# A minibinder against a Gossypium GDSL esterase/lipase

The binder covers a broad surface of a GDSL esterase/lipase from cotton (Gossypium), comprising an exposed β-strand, the helices on either side and nearby loops. All structures and binding effects described here are computed predictions, not measurements.

Target sequence: MYELGARKFACLSLIPLGYLPISRTFGGGFQRNSVEWLTQAAVKFNSKLEHELNHLNSSLPGTRILYIDIYNPLVDLIQNHKKYGFEDSSHGCCGTGLIELNYGCNELLSSFTCSNSSSHVFWDAGHPSERAYRMIISQVVHNISHQLLDV

Starting binder, 76 residues: SEEELAELLLEAQFGVAVAVASDDDGDKFAIAIIYPDADDLLNPDDIRSGDPETVEEKLDERIKSISKLIKLLRRR

The binder's strand 2 pairs with target R7 through L12. Its helix 1 lies along target Y133 through S145, helix 2 meets target F26, and helix 3 runs from target W37 toward L60. Each trial mutates the template, the best design so far, and is compared with it. Mutations carry forward only where stated.

## The binder's helices and loops

In trial 1, Q13→Y/D37→Q/L59→K has a strongly negative predicted effect. Binder L59 originally sits among target L14, A41 and F45, while binder Q13 rests on target Y133. The mutant cannot be placed reliably, so its contacts are unknown. Burying a charged lysine in that hydrophobic patch is a plausible cause, though it is not tested alone.

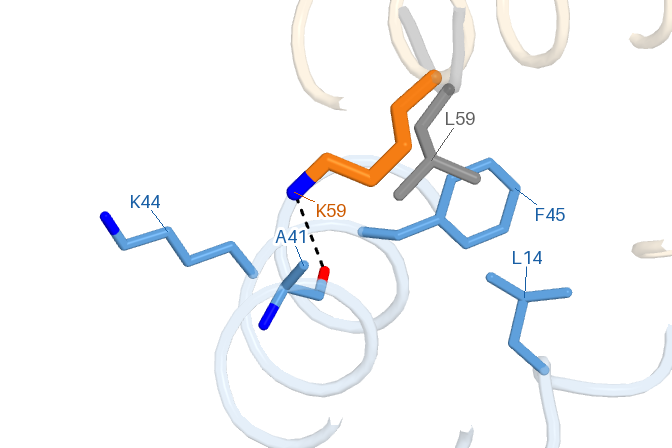
Binder L59→K beside target L14, A41, K44 and F45, with the old side chain gray, the new one orange and target residues blue. The close-ups each come from a single predicted structure, whose polar contacts are dashed; the description keeps to bonds found in a majority of the models.

With S1→A/L41→I/D51→E in trial 2, predicted affinity rises sharply, and this design becomes the template. Binder position 1 makes no lasting contact, position 41 loses a marginal one with target L17, and position 51 still only grazes target W37. These contacts do not explain the gain.

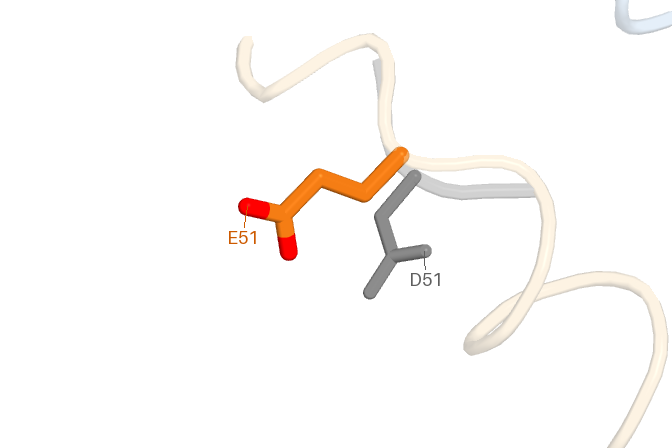
Binder D51→E, with no target residue near enough to draw.

## The paired strand and flanking helices

Trial 3, A6→R/K28→L/A32→I, leaves predicted affinity about the same. The backbone hydrogen bonds of binder position 32 shift from target K8 and A10 to A10 and L12, and binder L28 spreads over target L4, G5 and A6. Helix 1 loses packing against target H142 and S145, which may offset any benefit.

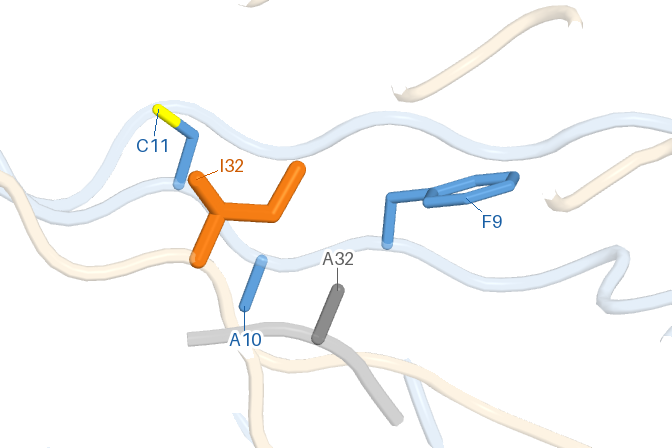
Binder A32→I near target F9, A10 and C11, with the old binder overlaid on the new pose.

Trial 4 introduces V18→P/S67→R/R74→S, and predicted affinity falls. Binder R67 gains a salt bridge to target E52, but binder S74 lacks the arginine's contact with target L60 and its hydrogen bonds to target T63 and the P61 backbone. That loss may outweigh the gain, and proline may also distort the binder's strand 1.

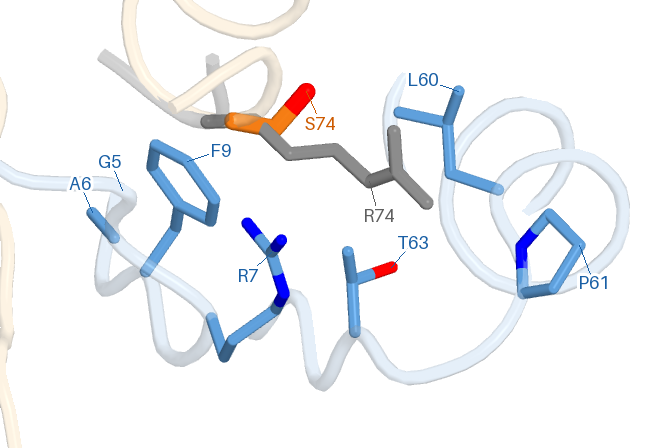
Binder R74→S near target R7, F9, L60, P61 and T63.

For L9→Y/P44→L/L59→V in trial 5, the predicted effect is strongly negative. Binder Y9 and L44 touch more of the target than their predecessors, whereas the shorter V59 keeps target F45 but loses L14 and A41. An underfilled hydrophobic patch, or crowding by the tyrosine, could be responsible.

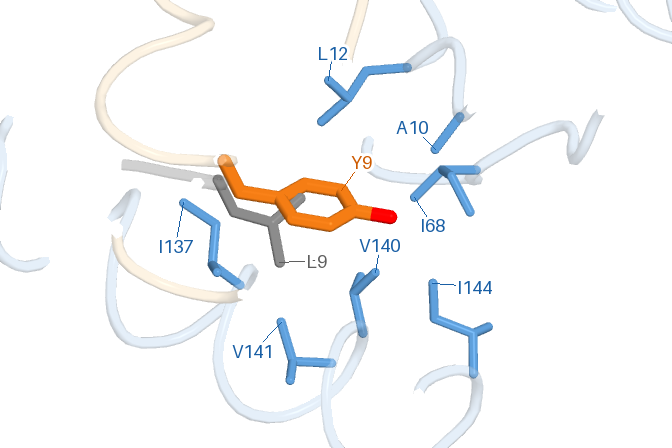
Binder L9→Y among target A10, L12, I68, I137, V140, V141 and I144.

In trial 6, A32→S/I33→L/I34→V makes predicted affinity fall. In the template, binder A32 and I34 form backbone hydrogen bonds with target K8, A10 and L12. None of the mutated residues keeps a stable contact, suggesting that these side chains support the strand pairing less well.

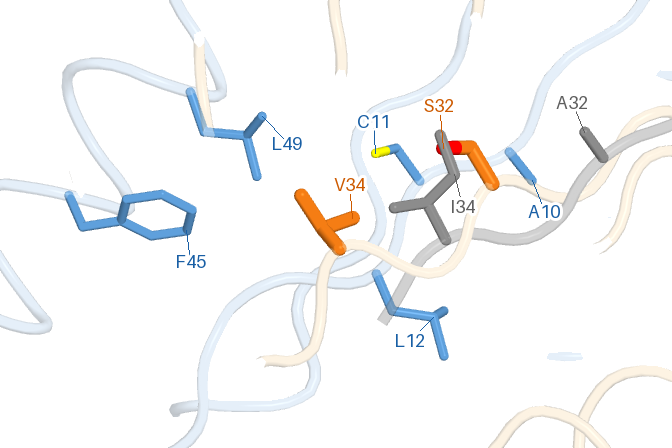
Binder I34→V/A32→S near target A10, C11, L12, F45 and L49, with the old binder overlaid.

Trial 7, Q13→E/I34→N/I66→L, has a negative predicted effect. Binder N34 hydrogen-bonds to the target L12 backbone but loses the backbone-to-backbone pairing; a polar amide probably suits this nonpolar site poorly. Binder positions 13 and 66 also lose target Y133 and L49, respectively.

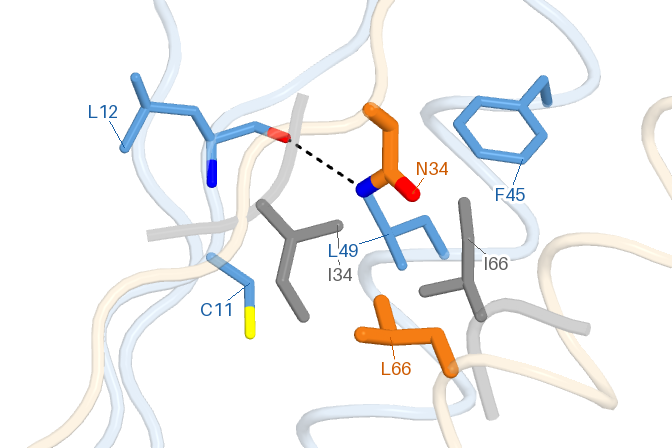
Binder I34→N/I66→L near target C11, L12, F45 and L49, with the old binder overlaid.

After E51→I/K71→Y/R76→L in trial 8, predicted affinity is essentially unchanged. Binder Y71 settles against target L56 and L60, while binder position 76 gives up a hydrogen bond to the target E3 backbone. The changes may cancel.

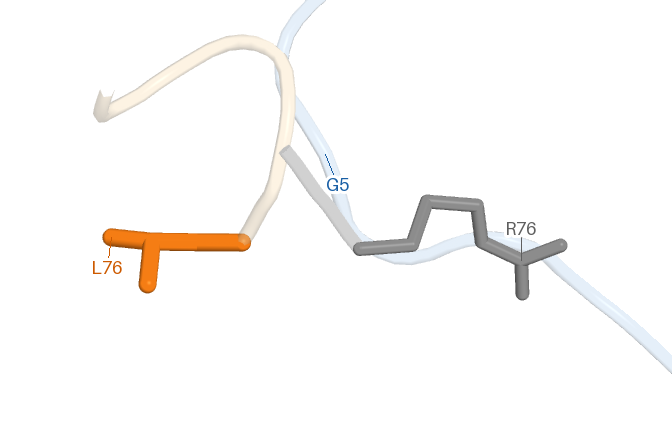
Binder R76→L near target G5, with the old binder overlaid.

Trial 9 makes F29→L/I34→M/P44→D, and the predicted effect is negative. Binder L29 still meets target K8, and binder M34 preserves the pairing while trading target C11 for F9. Binder D44 puts a charge against the ring of target F26. Either that mismatch or the more flexible methionine could be costly.

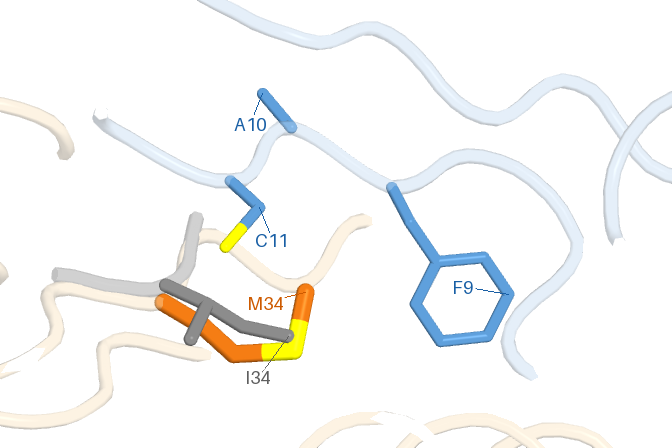
Binder I34→M beside target F9, A10 and C11.

In trial 10, L10→I/A30→I/I31→V has a roughly neutral predicted effect. Binder I30 reaches beyond target A6 to L4 and G5 and adds a backbone hydrogen bond with target K8. Binder I10 loses target I137, possibly balancing this gain.

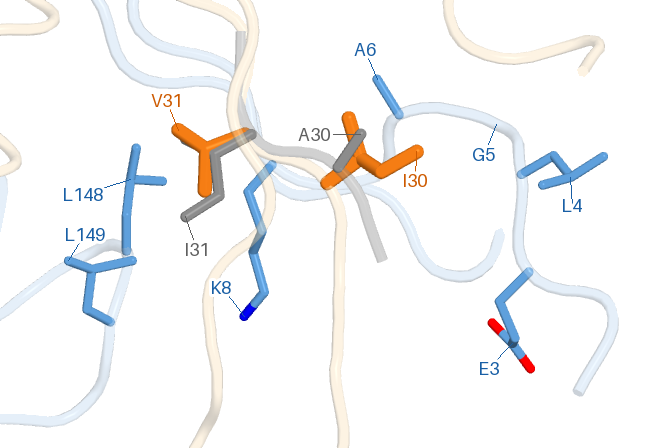
Binder A30→I/I31→V near target L4, G5, A6, K8, L148 and L149.

## The helix ends and the strand's surroundings

With L5→H/P44→N/R74→V in trial 11, predicted affinity falls steeply. Binder L5 lies against target V141, I144 and S145, and the more polar histidine holds none of them. Binder V74 touches target F9 and T63 but loses the arginine's hydrogen bonds. Weakening helices 1 and 3 together may explain the size of the drop.

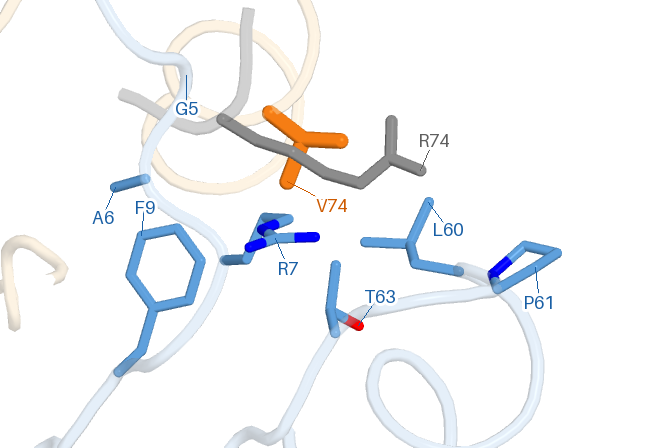
Binder R74→V near target R7, F9, L60, P61 and T63.

Trial 12, I33→Y/P52→I/L72→V, gives a negative predicted effect. Binder Y33 gains firmer contact with target L12, and binder position 52 stays on target W37. Binder L9, however, loses target V141 and I144, so the bulky tyrosine may be displacing helix 1.

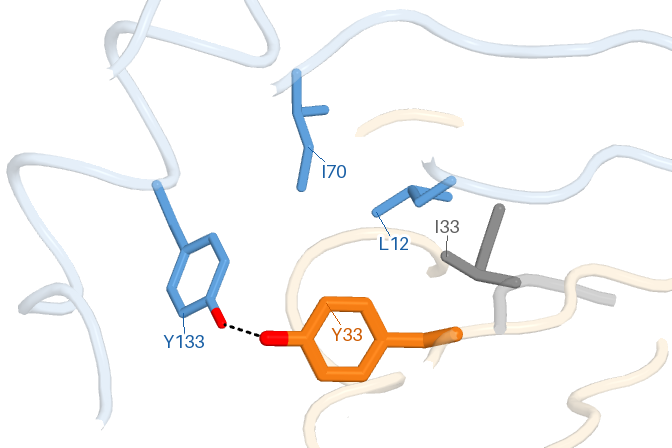
Binder I33→Y near target L12, I70 and Y133, with the old binder overlaid.

Under A12→N/F29→V/I34→V in trial 13, predicted affinity falls. Binder V34 contacts target L14 and F45 instead of C11 and loses its backbone bonds to target A10 and L12. As in trial 6, valine here accompanies disrupted pairing, although neither trial isolates it.

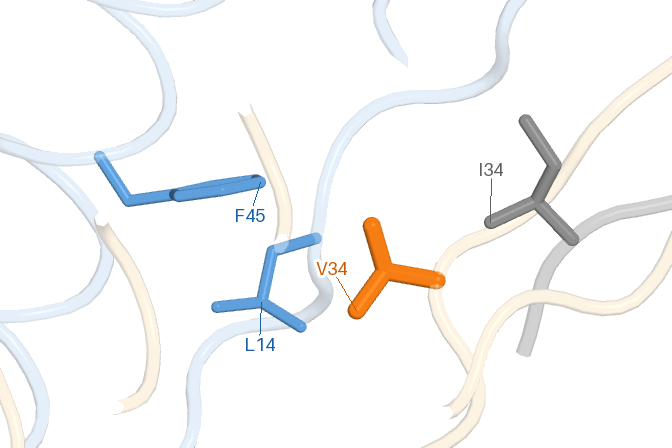
Binder I34→V near target L14 and F45, with the old binder overlaid.

Trial 14 tests F29→M/A30→V/D37→S, and predicted affinity holds about level. Binder M29 adds target L149, and binder V30 covers target L4, G5 and A6, while binder position 37 loses a faint contact with target H127. As in trial 10, extra contact along the strand brings no clear net benefit.

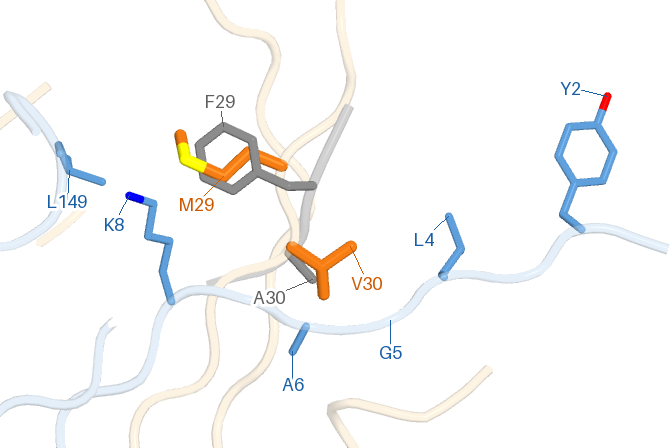
Binder A30→V/F29→M near target L4, G5, A6, K8 and L149.

For E7→R/L73→P/R74→K in trial 15, the predicted effect is negative. Reversing the charge of binder E7 removes its salt bridge to target R134. Binder P73 loses target F9 and a backbone hydrogen bond with target A6, and binder K74 keeps none of the arginine's contacts. Proline may unsettle the end of helix 3, so lysine's share is unclear.

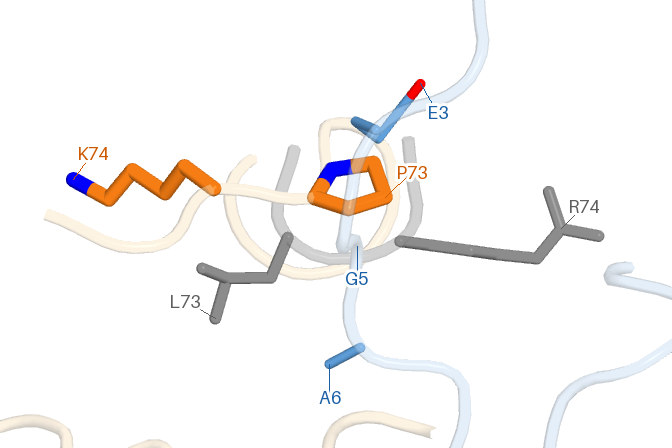
Binder R74→K/L73→P near target E3, G5 and A6, with the old binder overlaid.

In trial 16, K28→L/A30→I/P52→I makes predicted affinity rise, and the design becomes the template. Binder I30 extends over target L4, G5 and A6, binder I52 rests on target W37, and binder L28 only brushes target L4. Added nonpolar surface may help, but each mutation appears earlier in a neutral or unfavorable combination, so none can be credited alone.

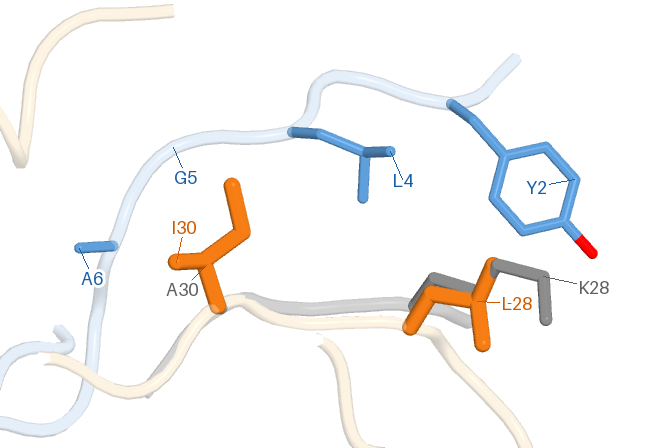
Binder A30→I/K28→L near target Y2, L4, G5 and A6.

## The whole interface

The best design comes from trial 16. It carries S1→A/K28→L/A30→I/L41→I/D51→E/P52→I, and its predicted affinity is far above that of the starting binder.

Final sequence: AEEELAELLLEAQFGVAVAVASDDDGDLFIIAIIYPDADDILNPDDIRSGEIETVEEKLDERIKSISKLIKLLRRR

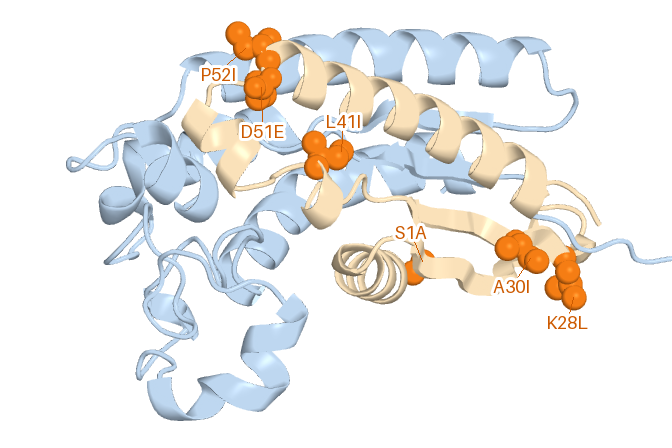
The final complex, with the target pale blue, the binder pale orange and side chains that differ from the start as orange spheres.

The predictions favor a binder strand paired with target R7 through L12, with alanine at binder position 32 and isoleucine at 34. Binder position 30 accepts a branched hydrophobic residue. On the flanks, they favor leucines at binder positions 5 and 9 against target V141 and I144, leucine at 59 against target A41 and F45, and nonpolar residues at 44 and 52 against target F26 and W37. The best design also keeps binder R74 hydrogen-bonded to target P61 and T63, and acidic binder E7, E56 and D60 opposite target R134, K44 and K48.

Because mutations come in groups, the cautions are inferences. The predictions disfavor replacing binder I34, L59 or R74, putting polar side chains on the hydrophobic patches, placing tyrosine at binder position 9 or 33, and introducing proline into strand 1 or the end of helix 3.